# Substitutions in an antibody Fv against a DsrE family protein

The target was a DsrE family protein from Actinomycetota, possibly a single domain of it.

Target sequence: MKILYLGITGASDPTRASIPLHVAANGSVEAGQECAVVLAGDATELVSRETAERVEGVGVPPAKELFQKLLDHQVPVYV

Starting Fv, numbered sequentially along each chain: VH: QVQLQQSGPELVKPGASVKISCKASGYTFTSYAISWVKQRPGEGPEWIGRINPRNGSTSSTGKFKDKATLTADKSSNTAYIHLSSLTSEDSAVYFCARPREGASGFYWGQGTTLTVSS VL: DIQMTQSPASLSASVGEAVTITCRLSENVSYYLAWYQQKQGKSPQLLVYRADDLAEGVPSRFSGSGSGTQFSLKINSLQPEDFGTYYCQHFLTTTVTFGGGTKLEIK

Computed backbone of the complex, before any changes:
């Protein structure tokens, strides 16, 4: 069973923007659960370097660290 | 220390099959995917695909879908690539590779030379 | 699929000169681009990652730069041990793509 996370929120709400990435990278990956992430709508901006480096939600790691972890574990991210 | 130790060189005839191994050490084998890369002489590297050793799931490019089969054995910490219906176009060095932490490229095996010759 | 064009394909330069190698992507998708040096018969050796971060133990005469669709590797003050082939590697979470290579020969 694979889990698909959907992100639709962009940099205007850093915490909501980060949650799908965080649960994928620090939830599913750490549990050994196969997953993927889809970014749609405003969330598509999160793939840019400038946006990923400036997005940090409350109580979640920075988006750039979340993306790096998803890359390290080859979790698909669809835009 | 992350290490990827590959099996030795192979000399095979056209039409045959070959299986190349990649033994991993220095980390938890099931935590990272293993990629396979083909490099013909004088050419750039070409990504074949990857395997998730935890559950055996694979992905590969369409070019290699019918040529290469990727497997992994958790009990021996070893990944394999099986190449079938060999032709001279399959002559190359084959590398296994694992992502480095922090999105910083790959750790590479030493490579396995495959020569397909009559 | 992402197309990568690496240029030049070959390059001759003298010890002490500076050279620049470029890698162009068909799409602006990320800055996760690495540069490798490969000696004949050896596996690729990491030089630069994430476009501009120098790998540990790599001499400071190497540097990476770029963003968007164009990335560069610069070697200041070439040394004899720098000749070989250089590759860029761009990877997304779904795929990995390599440049065609730049063979660097010393005059």
């Amino acid at each position: 069973m694979k889990i698909l996370y959907l992100g639709i929120t962009g940099a205007s709400d850093p915490t909501r923007a980060s949650i799908p990435l965080h649960v994928a990278a620090n939830g599913s990956v750490e549990a050994g659960q196969e997953c993927a992430v889809v970014l749609a709508g405003d969330a598509t901006e999160l793939v840019s370097r400038e946006t990923a480096e400036r997005v940090e939600g409350v109580g979640v790691p920075p988006a750039k660290e979340l993306f790096q972890k998803l890359l390290d574990h080859q979790v698909p991210v669809y835009v | 220390q992350v290490q990827l130790q590959q099996s030795g060189p192979e000399l095979v005839k056209p039409g045959a099959s070959v299986k190349i191994s990649c033994k991993a050490s220095g980390y938890t084998f099931t935590s990272y995917a293993i990629s396979w890369v083909k490099q013909r002489p004088g050419e750039g590297p070409e990504w074949i695909g990857r395997i998730n050793p935890r559950n055996g799931s694979t992905s590969s490019t369409g070019k290699f879908k019918d040529k290469a089969t990727l497997t992994a054995d958790k009990s021996s910490n070893t990944a394999y690539i099986h190449l079938s219906s060999l032709t001279s176009e399959d002559s190359a060095v084959y590398f296994c590779a694992r992502p480095r932490e922090g999105a910083s490229g790959f750790y590479w095996g030493q490579g396995t030379t495959l020569t397909v010759s009559s | 699929d992402i197309q990568m064009t690496q240029s030049p394909a070959s390059l001759s330069a003298s010890v002490g000169e500076a050279v620049t190698i470029t890698c162009r992507l068909s799409e602006n998708v990320s800055y996760y681009l690495a540069w490798y040096q490969q000696k004949q018969g050896k596996s690729p050796q990491l030089l630069v990652y994430r476009a501009d971060d120098l790998a540990e133990g790599v001499p400071s005469r190497f540097s990476g730069s770029g963003s968007g669709t164009q990335f560069s590797l610069k070697i200041n003050s070439l040394q004899p041990e720098d000749f070989g082939t250089y590759y860029c590697q761009h990877f997304l979470t779904t795929t990995v793509t390599f440049g065609g290579g730049t063979k660097l020969e010393i005059k």

All structures and binding effects described here were inferred by computation, and none was observed experimentally.

## Heavy R to M at position 50 and N to G at position 55; light Y to R at position 31

The calculation strongly disfavored this variant relative to the starting design. Heavy R50 had hydrogen-bonded to the target's Q74 backbone, heavy N55 had bonded to target E34, and light Y31 had rested against target R49. No reliable pose emerged, but lost hydrogen bonds and a positive charge near R49 were plausible costs.

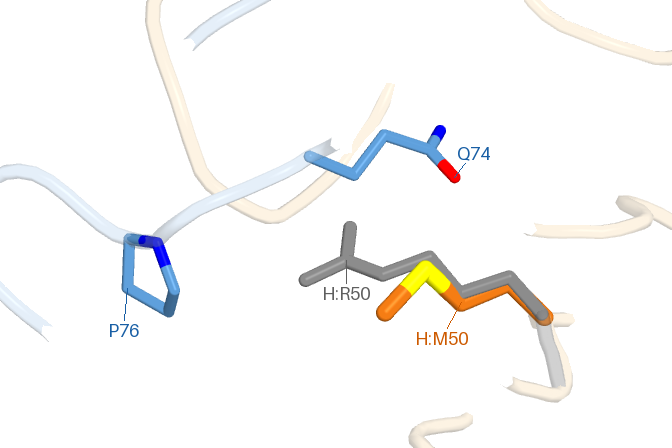
Heavy R to M at position 50, overlaid on the earlier pose near target Q74 and P76, with the old side chain gray, the new orange and target residues blue. In every panel, a dashed line is a polar contact in that particular model; the text counts only contacts that most of the models share.

## Light Y to F at position 32 and F to A at position 91

The modelled interface deteriorated sharply. Both original rings had lain against target L71, with light Y32 also reaching target Q68. The new arrangement was uncertain, though alanine probably covered that leucine poorly, and the missing hydroxyl may also have mattered.

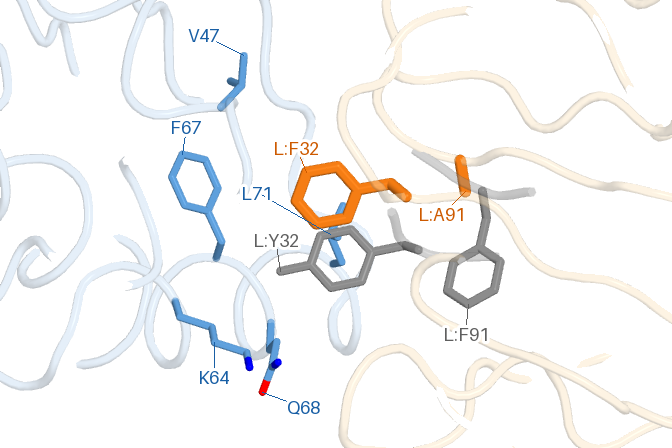
Light Y to F at position 32 and F to A at position 91, near target F67, Q68 and L71.

## Heavy R to L at position 54; light A to S at position 51

The prediction was essentially unchanged. Leucine lay against target G32 as arginine had, and serine turned a glancing contact with target R49 into a hydrogen bond. That bond brought no net gain, so the starting design stayed.

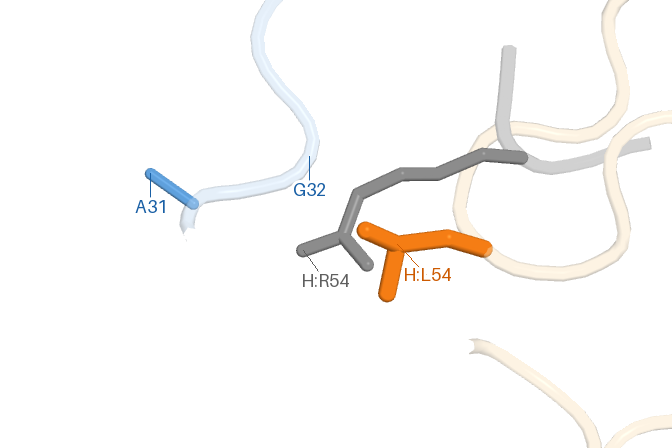
Heavy R to L at position 54, beside target A31 and G32.

## Heavy E to R at position 101; light T to D at position 93

This variant was expected to be a weaker binder. Heavy E101 had only grazed target D72, whereas light T93 had nestled against target L71, V75, P76 and V77, bonding to the V77 backbone. The pose was unresolved, but a carboxylate would probably suit that nonpolar patch badly.

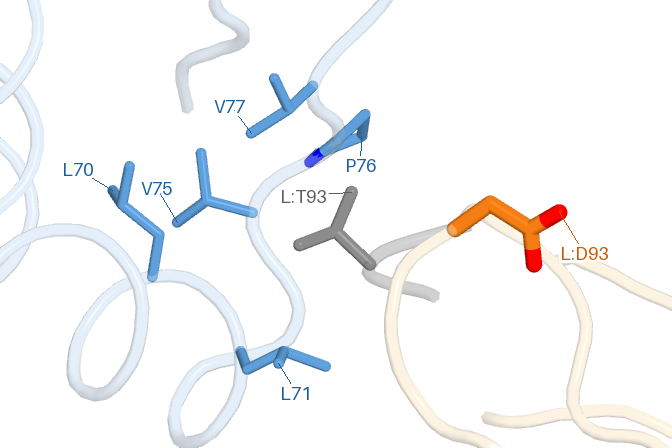
Light T to D at position 93, overlaid on the earlier pose near target L71, P76 and V77.

## Heavy R to G at position 50 and G to T at position 102

The calculation weighed heavily against this pair and gave no dependable pose. Glycine could not replace arginine's packing and hydrogen bond at target Q74. Heavy G102 had bonded through its backbone to target D72, and a branched threonine may have crowded that approach.

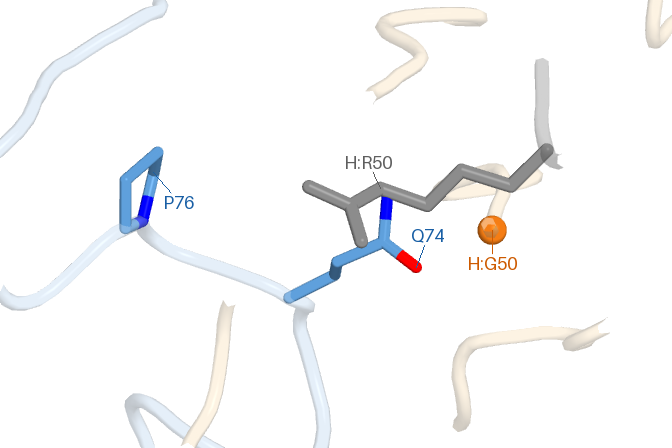
Heavy R to G at position 50, near target Q74 and P76.

## Heavy Y to L at position 32 and R to K at position 54

The modelled interface deteriorated. Heavy Y32 had leaned on target H73, and heavy R54 on target G32. Leucine may have matched the flat histidine less well than a ring did, although no trustworthy pose was available to show it.

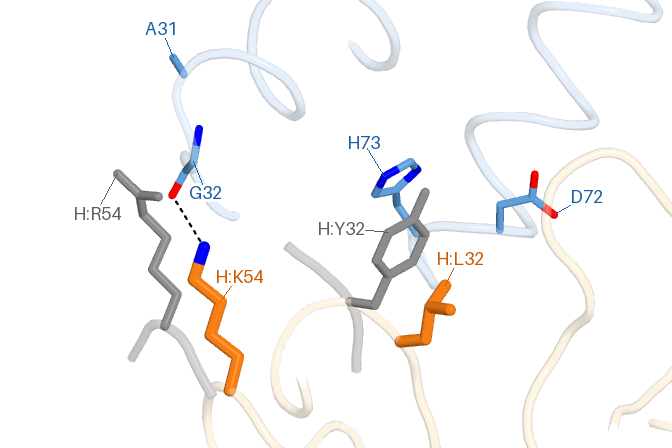
Heavy Y to L at position 32 and R to K at position 54, near target G32 and H73.

## Light Y to T at position 31 and T to S at position 93

A much weaker binder was expected. The new geometry was uncertain, but both substitutions removed packing surface: the ring against target R49, and a methyl group from the threonine beside target L71 and V75 to V77.

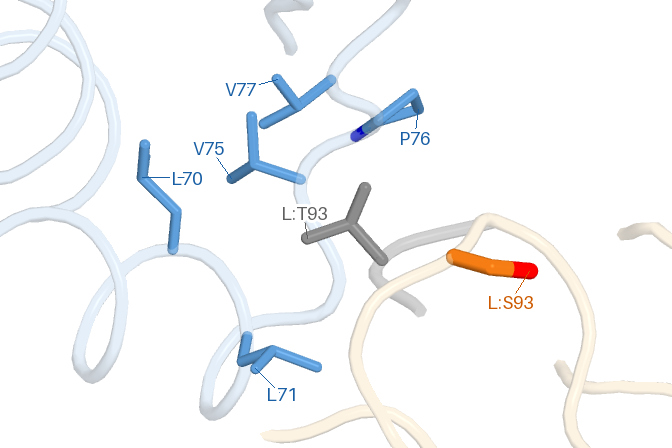
Light T to S at position 93, overlaid on the earlier pose near target L71, P76 and V77.

## Heavy A to Y at position 33 and N to L at position 52; light S to G at position 30

The calculation favored this variant, which became the best design so far. Where alanine had scarcely reached target Q74, heavy Y33 packed against it, plausibly filling spare room. Heavy L52, like the asparagine, made no lasting contact, and light G30 just brushed target V47.

Elsewhere, heavy R54 gained hydrogen bonds to the backbone of target E30 and A31, and light Y31 reached target S48. Heavy N55 lost its bond to target E34, and light T93 left target L71 and P76. No single substitution could be credited.

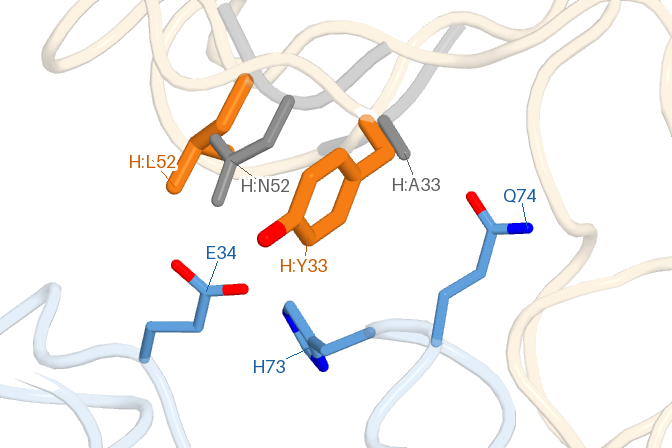
Heavy A to Y at position 33 and N to L at position 52, near target E34, H73 and Q74.

## Heavy R to A at position 54; light Y to W at position 31

Against the new best design, the modelled interface deteriorated greatly. Alanine gave up arginine's contacts with target E30, A31 and G32. Tryptophan kept target R49 but traded S48 for K64 and Q68. Meanwhile, light L92 lost its packing on target L71 and its backbone bond to target V77, and light T93 left target Y78. The larger ring may have displaced that neighboring loop.

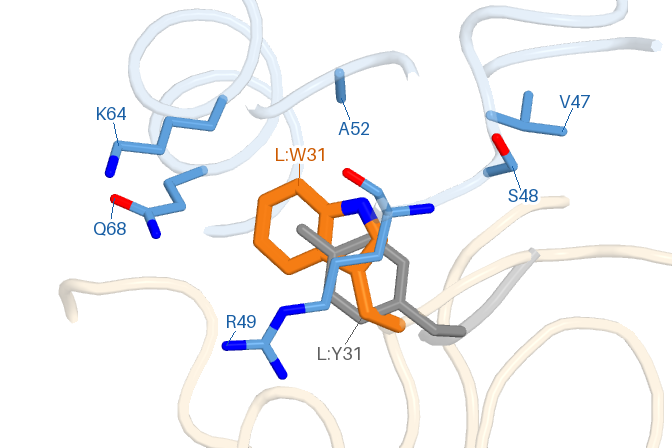
Light Y to W at position 31, near target S48, R49, K64 and Q68.

## Heavy S to G at position 104; light T to M at position 94

The modelled interface improved, and both substitutions were carried forward. Heavy position 104 had no persistent target contact before or after, and light M94 lay on target P76 as threonine had. The contacts did not explain the gain, though a flexible, nonpolar methionine might fit a proline ring better.

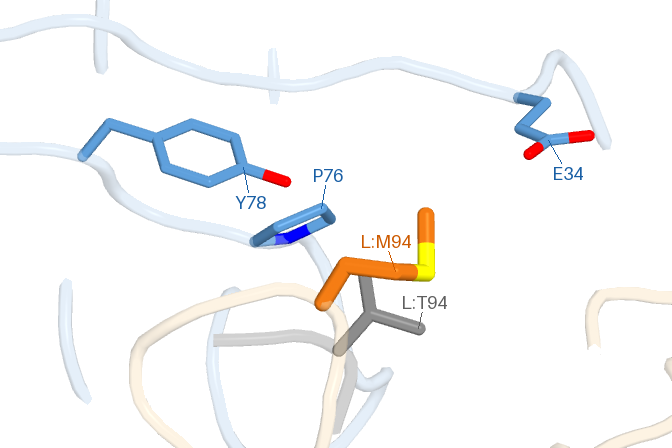
Light T to M at position 94, near target P76 and Y78.

## Heavy L to R at position 52; light G to S at position 30 and M to V at position 94

This combination was strongly disfavored by the calculation. Heavy R52 newly touched target E34 and bonded to the target's G32 backbone, light S30 bonded to the V47 backbone, and light V94 stayed on P76. Heavy Y33 and light R50 also gained packing.

However, heavy R54 lost its bond to target E30, light Y31 left target S48, and light Y32 left target F67. The new contacts may have come at the expense of the surrounding fit.

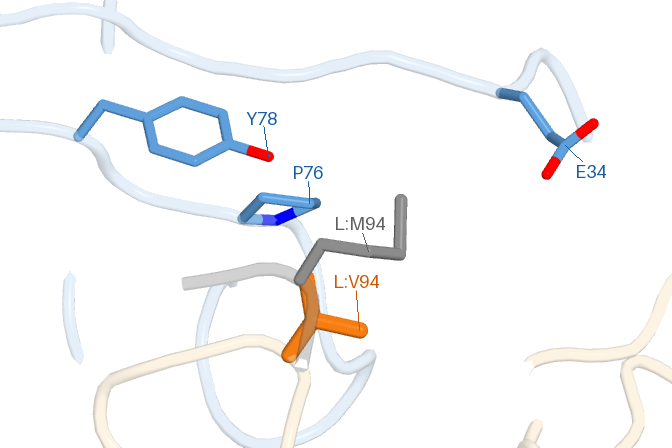
Light M to V at position 94, near target P76 and Y78.

## Heavy Y to S at position 33 and E to L at position 101; light D to I at position 52

Predicted binding weakened greatly, and no reliable pose was found. The variant removed the ring against target Q74 and light D52's salt bridge to target R49. Either loss seemed a likelier cause than replacing heavy E101, which hardly reached target D72.

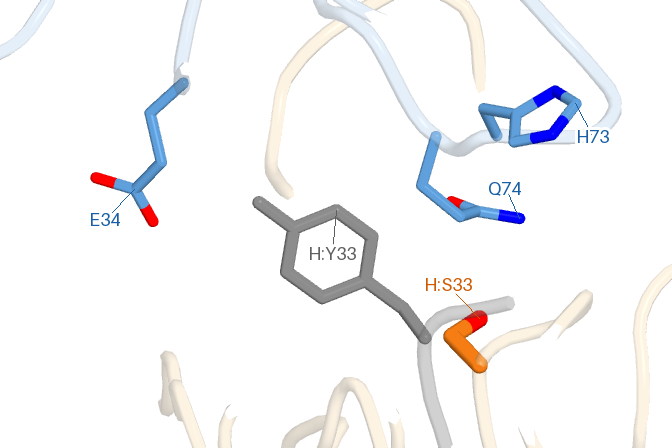
Heavy Y to S at position 33, near target H73 and Q74.

## Heavy P to R at position 99; light T to P at position 95

A stronger binder was expected, and this became the best design so far. Heavy R99 kept proline's packing on target D72 and Q74 and added a hydrogen bond to the target's L71 backbone. Arginine's reach and charge plausibly suited this acidic helix end. Light position 95 remained without steady contact, though proline may have stiffened its loop.

Heavy L52 now met target G32, heavy S59 bonded to target E34, and the light M94 backbone bonded to target Y78. Heavy Y32 and A103 lost packing on target D72 and L71, respectively.

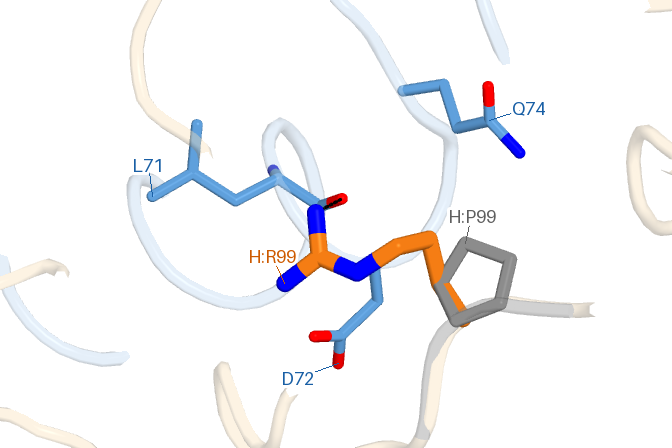
Heavy P to R at position 99, beside target L71, D72 and Q74.

## Light Y to F at position 31 and L to S at position 92

The modelled interface deteriorated severely, leaving the pose in doubt. Light Y31 had covered target S48 and R49, and light L92 had packed against target V47, L71 and V77. Serine could in principle keep the backbone bond to V77 but would probably leave that hydrophobic patch underfilled.

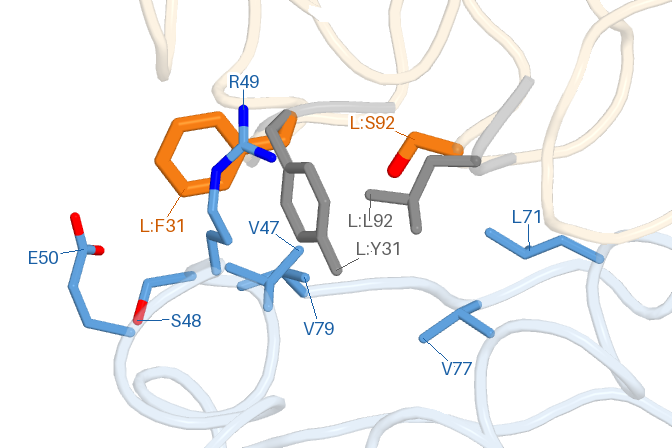
Light L to S at position 92 and Y to F at position 31, overlaid on the earlier pose near target V47, R49, L71 and V77.

## Heavy Y to L at position 33 and S to N at position 59

The calculation disfavored this variant by a wide margin. Leucine still touched target Q74, and asparagine still bonded to target E34. The contacts therefore left the decline unexplained, although side-chain shape may have mattered.

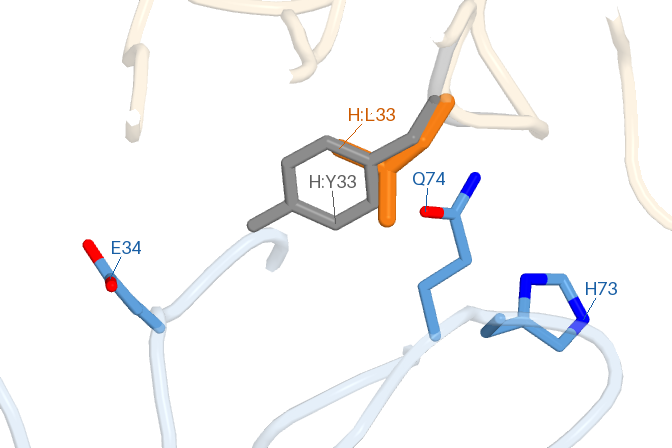
Heavy Y to L at position 33, near target H73 and Q74.

## Light D to W at position 53 and T to E at position 93

This pair was expected to bind far more weakly. Tryptophan lost aspartate's marginal contact with target R49, while glutamate lay against target Y78 as threonine had. Such small contact changes explained little, but moving negative charge from near an arginine to a largely nonpolar surface may have been costly.

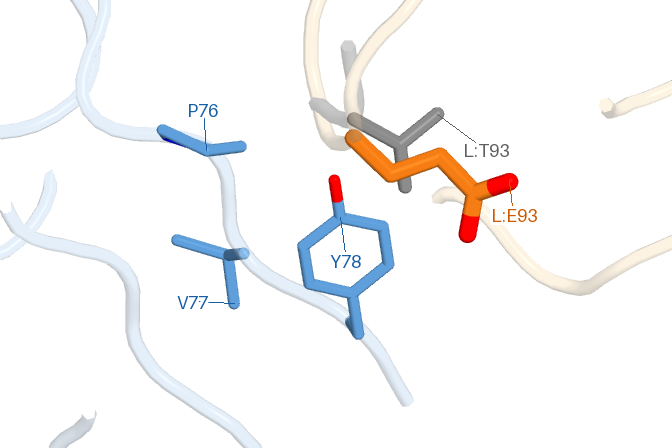
Light T to E at position 93, near target P76, V77 and Y78.

## Heavy R to Y at position 99; light Y to T at position 31

The calculation strongly disfavored these substitutions and could not place the variant with certainty. Tyrosine probably could not reproduce arginine's fit at target L71, D72 and Q74, and threonine lacked the ring that had covered target S48 and R49.

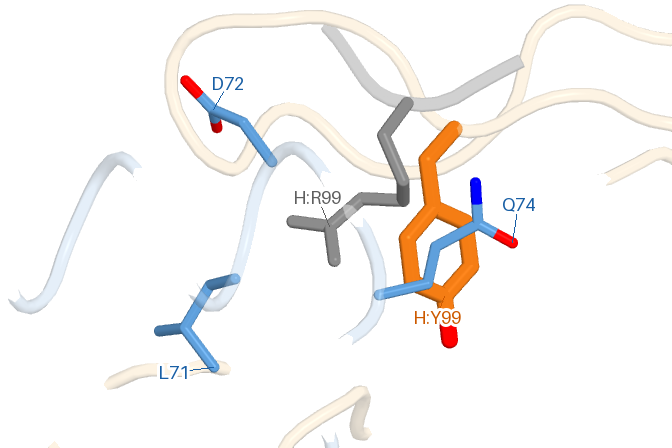
Heavy R to Y at position 99, near target L71, D72 and Q74.

## The final design and what the target wants

The overall best design carried heavy Y33, L52, R99 and G104 with light G30, M94 and P95. It was expected to be a much stronger binder than the start, and its interface was modelled with confidence.

Final sequence: VH: QVQLQQSGPELVKPGASVKISCKASGYTFTSYYISWVKQRPGEGPEWIGRILPRNGSTSSTGKFKDKATLTADKSSNTAYIHLSSLTSEDSAVYFCARRREGAGGFYWGQGTTLTVSS VL: DIQMTQSPASLSASVGEAVTITCRLSENVGYYLAWYQQKQGKSPQLLVYRADDLAEGVPSRFSGSGSGTQFSLKINSLQPEDFGTYYCQHFLTMPVTFGGGTKLEIK

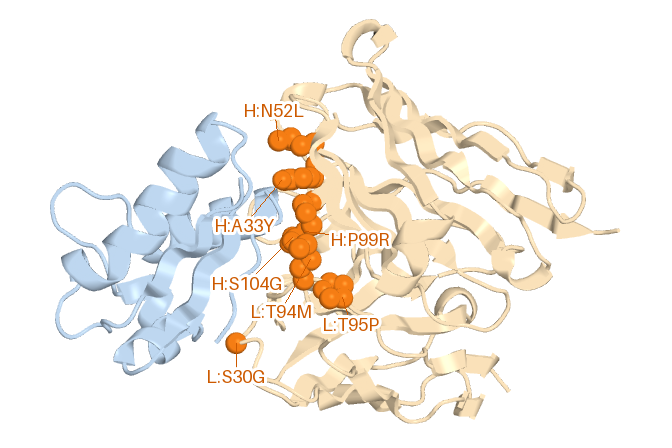
The final complex, with the target pale blue, the binder pale orange and side chains that differ from the start as orange spheres.

Because substitutions always came in groups, preferences at single positions remained inferences. Around target L71 to Q74, the predictions favored tyrosines at heavy 32 and 33, arginines at heavy 50 and 99, and small heavy G102 and A103, whose backbones bonded to D72. Heavy R50 also formed a salt bridge with target E34, supported by heavy S59, while heavy R54 bonded to the target's E30 backbone.

On the light chain, they favored aromatic Y32 and F91 and hydrophobic L92 over the target patch of V47, F67, L71 and V77, with T93 against target Y78 and M94 against target P76. Target R49 was best served by the ring of light Y31 and the charge of light D52.

The predictions argued against shrinking the packing side chains, replacing light Y31 even with another aromatic, putting an acid at light 93, and adding hydrogen bonds at the cost of the surrounding fit.